User: The target is a fibronectin type-III domain-containing protein from the FCB group, or possibly one domain of it: MRALRVLRCAAALTVICCCSDPFGADLSITVTHPPAEGAEADGSYIVQWTLEAPEYSDTGILLFVDTDRDPGSGLIQISDTLSVESSGYLWDCSLFPEASYYVRAMIFEGSRSESDYSEGTVDVSHSQGD
The starting binder is an antibody Fv: VH: QVQLVQSGAEVKKPGSSVKVSCKASGGSFRIYWFSWVRQAPGQGLEWMGSIIAILGITNYAQKFQGRVTITADESTSTAYMELSSLRSEDTAVYYCARRGFYYSDHWGQGTLVTVSS VL: DIQMTQSPSSVSASVGDRVTITCRASQGIYLLLNWYQQKPGKAPKLLIYAATKLQSGVPSRFSGSGSGTDFTLTISSLQPEDFATYYCQQAFLRYTFGQGTKVEIK

Predicted starting complex, target first:
Amino acid sequence: MRALRVLRCAAALTVICCCSDPFGADLSITVTHPPAEGAEADGSYIVQWTLEAPEYSDTGILLFVDTDRDPGSGLIQISDTLSVESSGYLWDCSLFPEASYYVRAMIFEGSRSESDYSEGTVDVSHSQGD
Amino acid sequence: QVQLVQSGAEVKKPGSSVKVSCKASGGSFRIYWFSWVRQAPGQGLEWMGSIIAILGITNYAQKFQGRVTITADESTSTAYMELSSLRSEDTAVYYCARRGFYYSDHWGQGTLVTVSS
Amino acid sequence: DIQMTQSPSSVSASVGDRVTITCRASQGIYLLLNWYQQKPGKAPKLLIYAATKLQSGVPSRFSGSGSGTDFTLTISSLQPEDFATYYCQQAFLRYTFGQGTKVEIK
Repeated sequence: MRALRVLRCAAALTVICCCSDPFGADLSITVTHPPAEGAEADGSYIVQWTLEAPEYSDTGILLFVDTDRDPGSGLIQISDTLSVESSGYLWDCSLFPEASYYVRAMIFEGSRSESDYSEGTVDVSHSQGD
Repeated sequence: QVQLVQSGAEVKKPGSSVKVSCKASGGSFRIYWFSWVRQAPGQGLEWMGSIIAILGITNYAQKFQGRVTITADESTSTAYMELSSLRSEDTAVYYCARRGFYYSDHWGQGTLVTVSS
Repeated sequence: DIQMTQSPSSVSASVGDRVTITCRASQGIYLLLNWYQQKPGKAPKLLIYAATKLQSGVPSRFSGSGSGTDFTLTISSLQPEDFATYYCQQAFLRYTFGQGTKVEIK
């Protein structure tokens, strides 16, 4: 639907194309993994999300982990800029203390940004044996 | 090639404030943490705090909570550290550093702040 | 804040010696520990990150080990350019440094 609709909007106006974009003018991201009931991880965890973005070329994603939901303390960046075409990221949690971590995803485009904390946590553990 | 260039040396009187700048060039600014680390003469490194501009979030060391303010200006790619109520023991070289993942991988040249009466 | 305690405060050593520096965290940080080298008048330089990983361009005589609360930096055969002060830094919460270890010519 999206790509085909752009052709019709491009024909609409000369100054500001205010064609109603049915995909929304806004930027959003929602963490889906970990889910609300949480997850466990030993070594790594695949973080996953859904997003909406009106423009791919200037848009990126950053991922963070946090032992609480207060972004003012303990927020640890775990990724470089990810493409909006990504929907998953392999987090190397083998470096991290055993704890329960929320994932915070941020999507940004120019000066705009939106963030979402996962509802559940990734409970990181480290195997002692073989 | 990220480069961090800090403002020049300052001489300050006790009880005043100082604001040191750190301009980043040759790389991304807004999506990385920028830290301030100081070193008094003959002493070790002391982390003061960090900021990530895109989120507007700062973390401060307990020792400096209430005296330090760290800010960022995305339009000039410049981080700032302001330390108030200066004392002679605040005489130090103040470094800014950009974090990569988990560690600081780019450092400014340092700014000497001398507090004397 | 997490306290980082380095030992020893200084080491007097000769070229070719093996030097071992330890660092202890006041609480568990697992592998989130970095080692920096600093020479007089210069900004610190990263040597080791994630407790054991050697930064690009750092000679292989440098190595890191440990996890949890106890960590070690080892220089297997000291070279003239290795006389410097070394700092550990925890990278879990509020990024505190150890007090430093000065490696001097004997």
How does it sit?

Reply: Every structure and every verdict on binding here is computed, not measured. Numbering runs sequentially along each chain; H: and L: mark the binder's heavy and light chains, and unprefixed residues are the target's.

H:Ile31, H:Ile52, H:Ile54 and H:Leu55 cover a hydrophobic strand surface formed by Leu62, Phe64, Met106 and Phe108. H:Arg30 hydrogen-bonds to the Gly110 backbone and H:Tyr32 to Asp80, while H:Phe101 rests against Ser79 and Asp80. Light-chain CDR1 meets a second patch around Leu95, Phe96 and Pro97. The starting design is the first template, the best so far, against which edits are judged.

User: What does H:I54V do?

Reply: Predicted binding is about the same, so the template stays. Valine in this CDR2 position reaches Met106 and Phe108 just as isoleucine does, suggesting that the extra carbon is dispensable. Elsewhere, H:Tyr32 loses its bond to Asp80 and L:Phe92 picks up Tyr101.

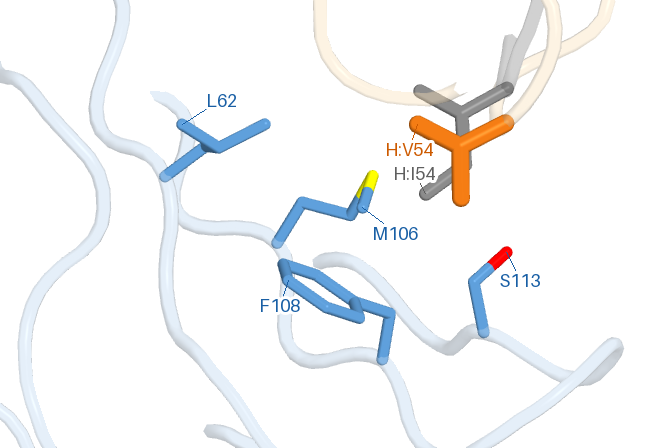
H:I54V beside Met106 and Phe108, with the old side chain gray, the new one orange and target residues blue. The close-ups each come from a single predicted structure, whose polar contacts are dashed; the discussion ignores those that don't recur across predictions.

User: What about H:R30L/I31Y/L55Y with L:Y30E?

Reply: This variant is far less likely to bind, by the model, and is dropped. It has no reliable pose, so its contacts are unknown. Removing the arginine's hydrogen bond, crowding the strand surface with tyrosines or placing a charge by Leu95 could each contribute.

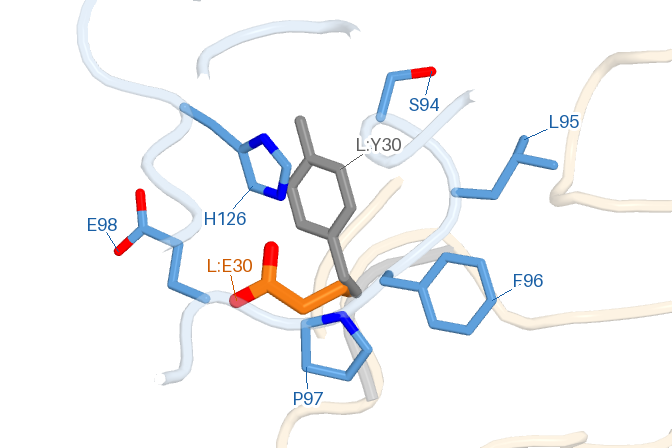
L:Y30E with Ser94 through Glu98 and His126.

User: And L:Y30G alone?

Reply: It is predicted to strengthen binding greatly and becomes the template. The tyrosine lies against Ser94 through Pro97 and His126, whereas glycine only grazes Leu95, Phe96 and Pro97. Lost contact does not explain a gain; perhaps the ring fits awkwardly and the loop settles better without it.

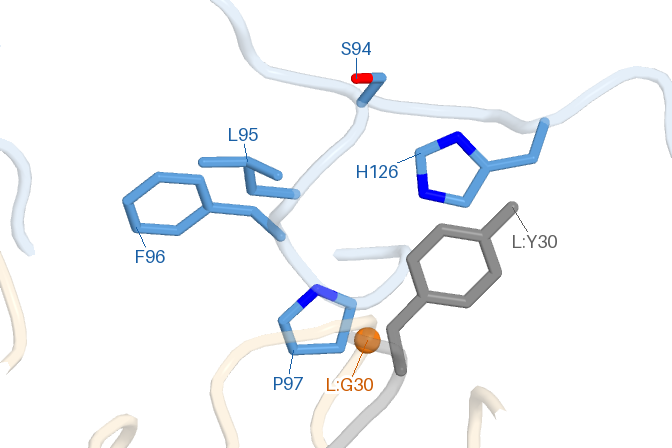
L:Y30G near Leu95, Phe96, Pro97 and His126.

User: How does H:Y32H fare?

Reply: The model sees little difference, and tyrosine stays. In this template the CDR1 tyrosine only brushes Asp80, and histidine makes no lasting contact, so there seems little to lose.

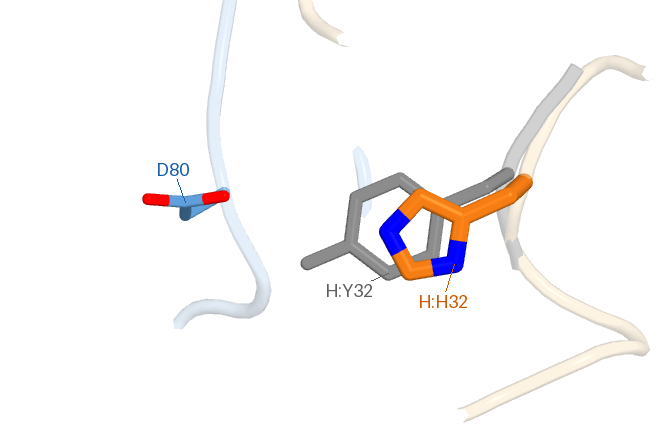
H:Y32H and the target's Asp80.

User: What happens with H:F101L and L:L31K?

Reply: Together they are predicted to stabilize the complex, and both enter the template. In CDR3, H:Leu101 lies along Gln77, Ile78 and Ser79, where phenylalanine meets Ser79 and Asp80. L:Lys31 keeps leucine's packing and backbone hydrogen bond with Leu95. H:Ile54 also gains Ser113, and L:Ala50 regains Leu95. The smaller CDR3 side chain may suit its loop better, but neither edit can be credited separately.

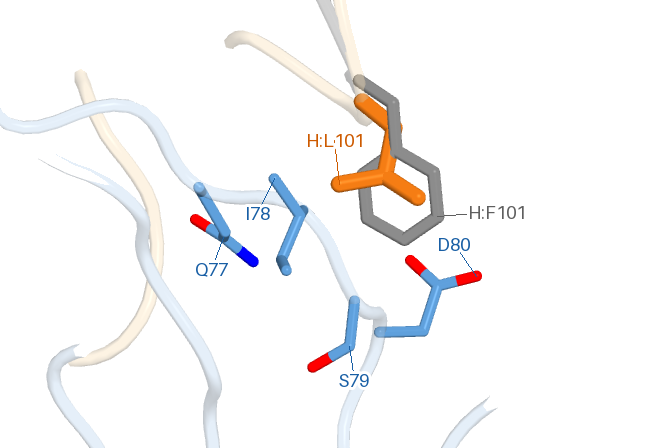
H:F101L along Gln77 through Asp80.

User: What does L:I29V change?

Reply: Predicted binding hardly moves, and the edit is left out. Either side chain at this CDR1 position just skims Leu95 and Pro97, so trimming a carbon probably matters little.

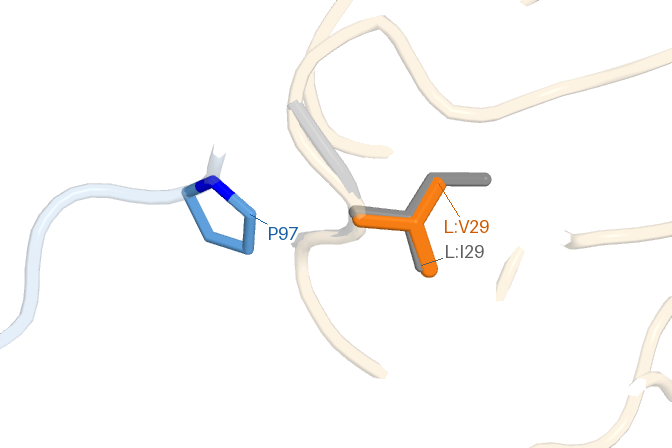
L:I29V near Pro97.

User: And H:G100H?

Reply: The variant is about as likely to bind, by the model, so glycine remains. Histidine adds a hydrogen bond from CDR3 to Asp80, where glycine has no stable contact. However, H:Ile54 loses Ser113 and L:Leu93 loses Gly74, which may offset the new bond.

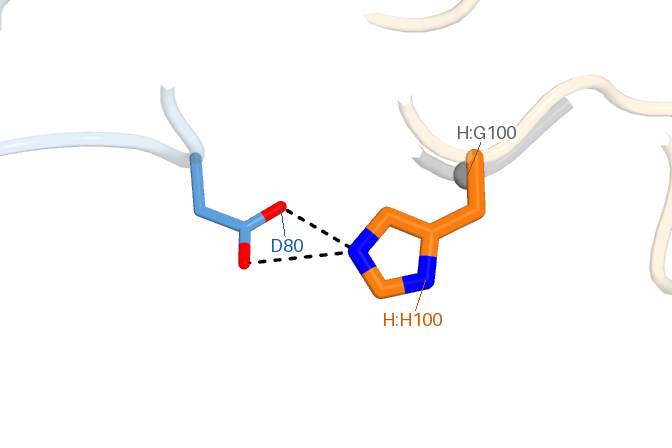
H:G100H with Asp80.

User: How about H:L101Q/Y102Q?

Reply: Predicted stability is essentially unchanged, and the template stands. H:Gln101 keeps Ile78 and Ser79 and hydrogen-bonds to Asp80. H:Gln102 trades tyrosine's packing on Phe96 for a bond to the Gln77 backbone, and H:Trp33 also bonds to Gln77. Polar contacts seem to substitute for hydrophobic ones at no net gain.

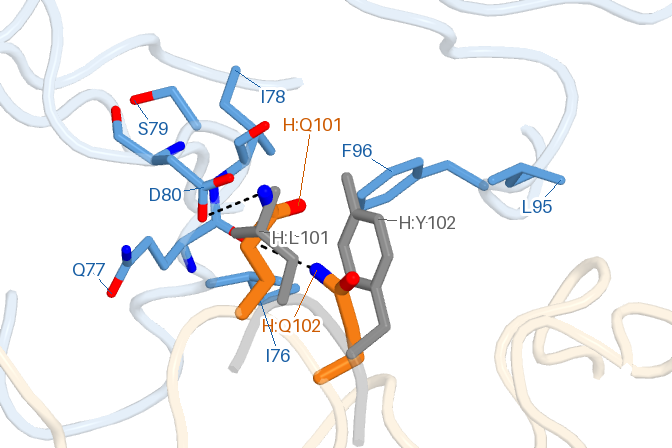
H:L101Q/Y102Q with Ile76 through Asp80, Leu95 and Phe96.

User: What comes of H:L101M with L:K31I?

Reply: The pair is predicted to weaken binding and is set aside. Methionine meets the same Gln77, Ile78 and Ser79 as leucine, and isoleucine preserves lysine's contacts with Leu95. L:Ala50 loses Leu95, but new hydrogen bonds appear to Gln77 and Ser73. The contacts offer no clear explanation.

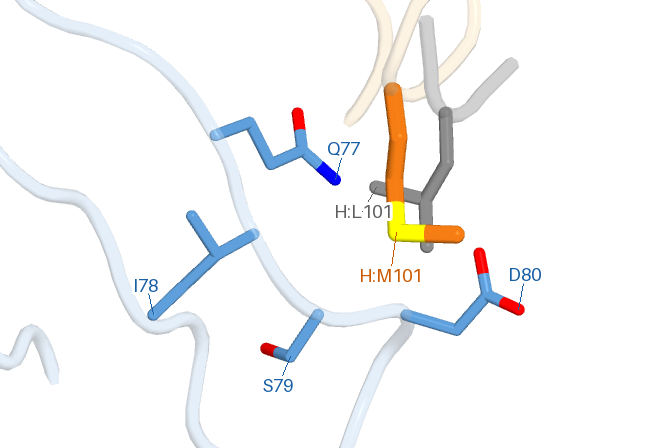
H:L101M beside Gln77 through Asp80.

User: What about L:G28S/G30S?

Reply: Binding is predicted to stay level, so both glycines remain. Where they make only glancing contact, L:Ser28 hydrogen-bonds to Asp130, and L:Ser30 bonds to the backbone of Ser94, Leu95 and Phe96 while packing against Phe96 and Pro97. Small polar residues appear to fit, though their bonds may only replace bonds to water.

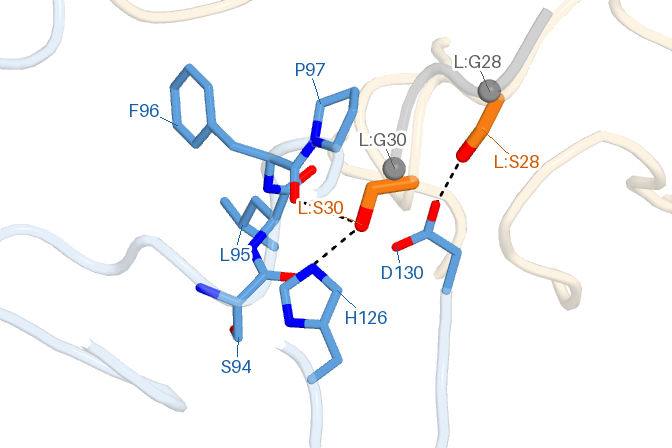
L:G28S/G30S with Ser94 through Pro97, His126 and Asp130.

User: And H:L101Q with L:G30Y?

Reply: This combination is predicted to destabilize the complex and is not kept. H:Gln101 gives up Gln77 but bonds to the Ile78 backbone, and L:Tyr30 recovers its broad contact with Ser94 through Pro97 and His126. Tyrosine is the likelier cause, since removing it alone is favorable and H:Gln101 is tolerated in another pairing.

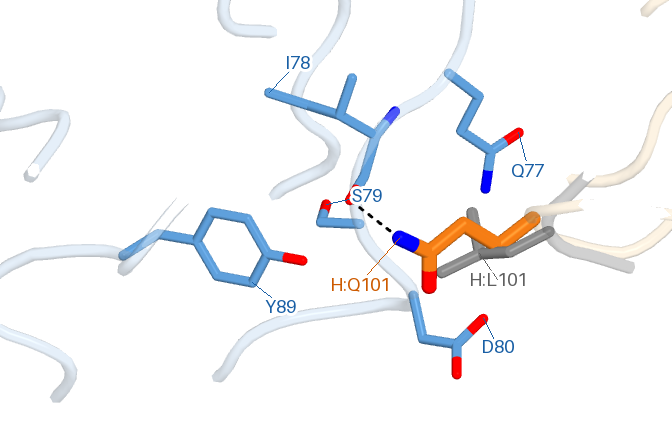
H:L101Q with Gln77 through Asp80 and Tyr89.

User: What follows from H:R30T/I54L with L:G30F/L32W?

Reply: The model makes binding much less likely, and the template is retained. No dependable pose emerges. The edits remove the arginine that bonds to Gly110 and Ser111, reshape a contact with Met106 and Phe108, and put two large rings by Leu95 and Phe96. Crowding there is plausible, though no single edit can be blamed.

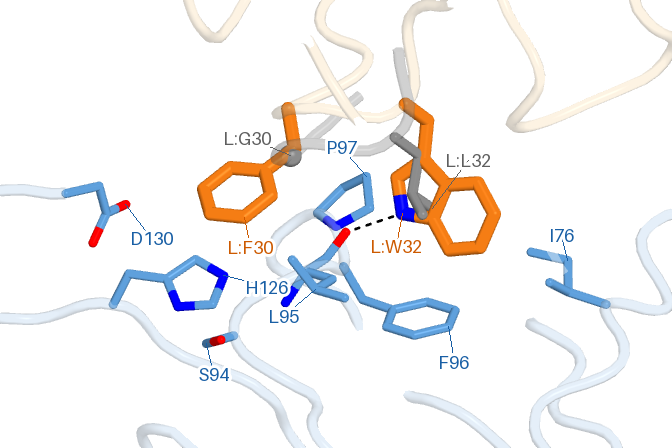
L:G30F/L32W with Ile76, Ser94 through Pro97, His126 and Asp130.

User: How does H:I52L/L55E/G100H with L:K53R do?

Reply: It is predicted to strengthen binding, and all four edits join the template. H:Glu55 gives up leucine's contact with Phe64, keeps Met106 and forms a salt bridge with Arg104. H:Leu52 still covers Phe64, now joined by H:Trp33. H:His100 bonds to Asp80, and H:Arg30 gains a salt bridge with Asp58. Neither lysine nor arginine at L:53 holds a target contact.

Pairing a charge at the rim of the hydrophobic surface is an attractive explanation, especially as histidine alone is neutral, but the glutamate's contribution is not isolated.

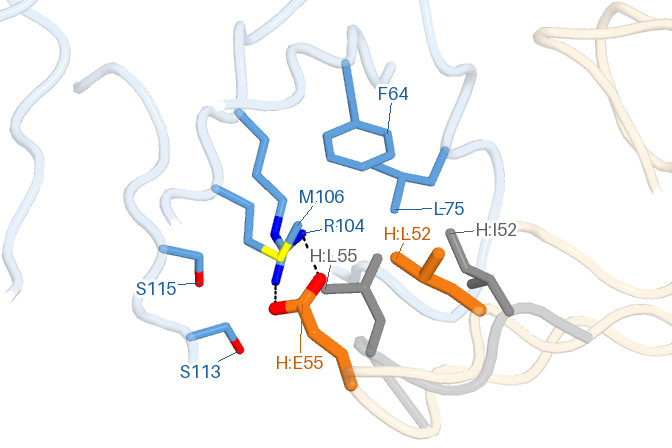
H:I52L/L55E near Phe64, Leu75, Arg104 and Met106.

User: What does L:G28L do?

Reply: It leaves predicted binding much as it is and is not adopted. Leucine, like glycine, only brushes Pro97, so the added bulk apparently finds little to cover.

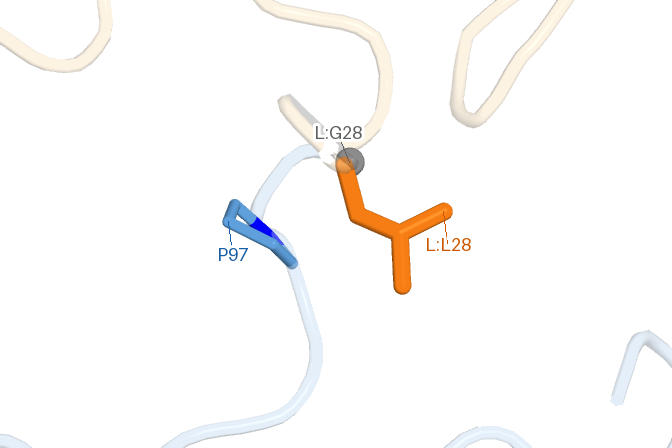
L:G28L near Pro97.

User: And H:I31E/L101T/Y102V with L:G28D?

Reply: No real shift in stability is predicted, so the template holds. H:Glu31 rests on Phe108 as isoleucine does. H:Thr101 loosens leucine's contact with Gln77 and Ser79, and H:Val102, like the tyrosine it replaces, just grazes Ile76 and Gln77. L:Asp28 sits closer against Pro97. These positions seem tolerant, although opposing effects could cancel.

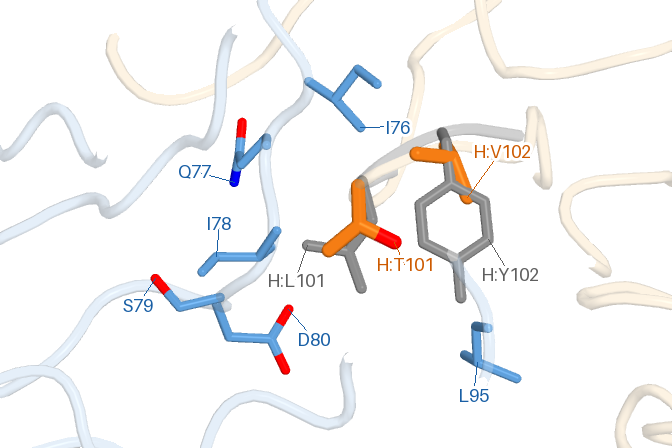
H:L101T/Y102V with Ile76 through Asp80 and Leu95.

User: What about H:E55L/L101F with L:K31G/L32A?

Reply: A large weakening of binding is predicted, and the variant is discarded. H:Leu55 regains Phe64 but forfeits the Arg104 salt bridge, and H:Phe101 shifts from Gln77 toward Asp80. L:Gly31 loses the backbone bond and most contact with Leu95, while L:Ala32 lets go of Phe96 and scarcely reaches Leu95. H:Arg30 also loses Asp58, and H:Trp33 loses Phe64 and Leu75. Loosening both patches at once probably accounts for the drop.

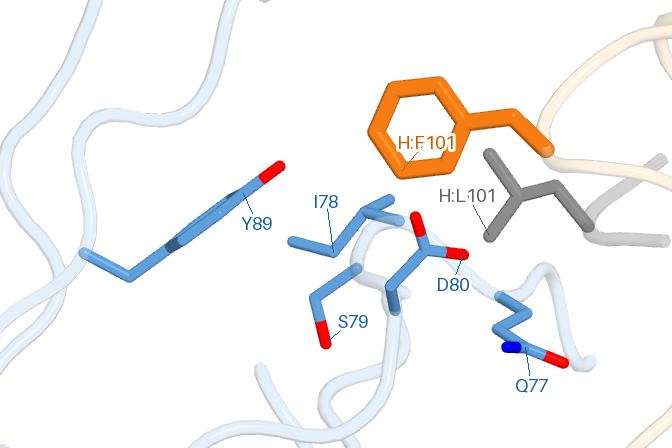
H:L101F with Gln77 through Asp80 and Tyr89.

User: Which design comes out best overall?

Reply: The template carrying H:I52L/L55E/G100H/F101L and L:Y30G/L31K/K53R: VH: QVQLVQSGAEVKKPGSSVKVSCKASGGSFRIYWFSWVRQAPGQGLEWMGSILAIEGITNYAQKFQGRVTITADESTSTAYMELSSLRSEDTAVYYCARRHLYYSDHWGQGTLVTVSS VL: DIQMTQSPSSVSASVGDRVTITCRASQGIGKLLNWYQQKPGKAPKLLIYAATRLQSGVPSRFSGSGSGTDFTLTISSLQPEDFATYYCQQAFLRYTFGQGTKVEIK
By the model, it is far more likely to bind than the start, and its interface is confidently predicted.

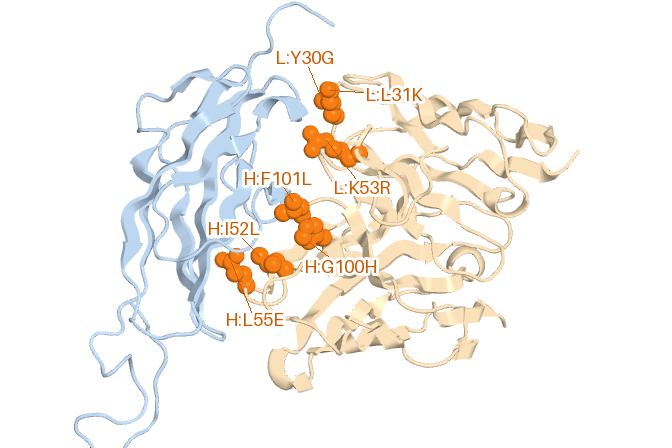
The final complex, with the target pale blue, the binder pale orange and side chains that differ from the start as orange spheres.

User: What does this target want from a binder?

Reply: The predictions favor hydrophobic cover over the strands, with complementary charges at the edge. H:Trp33 and H:Leu52 cover Phe64, and H:Ile31 and H:Ile54 meet Phe108, with valine tolerated at H:54. Glutamate at H:55 pairs with Arg104, and arginine at H:30 with Asp58. Along Gln77 to Asp80, leucine at H:101 and histidine at H:100 fit, but extra hydrogen bonds bring no evident gain by themselves.

At the other patch, the favored design holds Leu95 and Phe96 with L:Lys31, including its backbone bond, and L:Leu32, while L:Phe92 spans Ile76, Pro97 and Tyr101. The clearest preference is for a small residue at L:30, glycine or possibly serine. The predictions argue against an aromatic ring there and, on the less certain evidence of combined edits, against shrinking L:31 and L:32 together or giving up H:Arg30 or H:Glu55.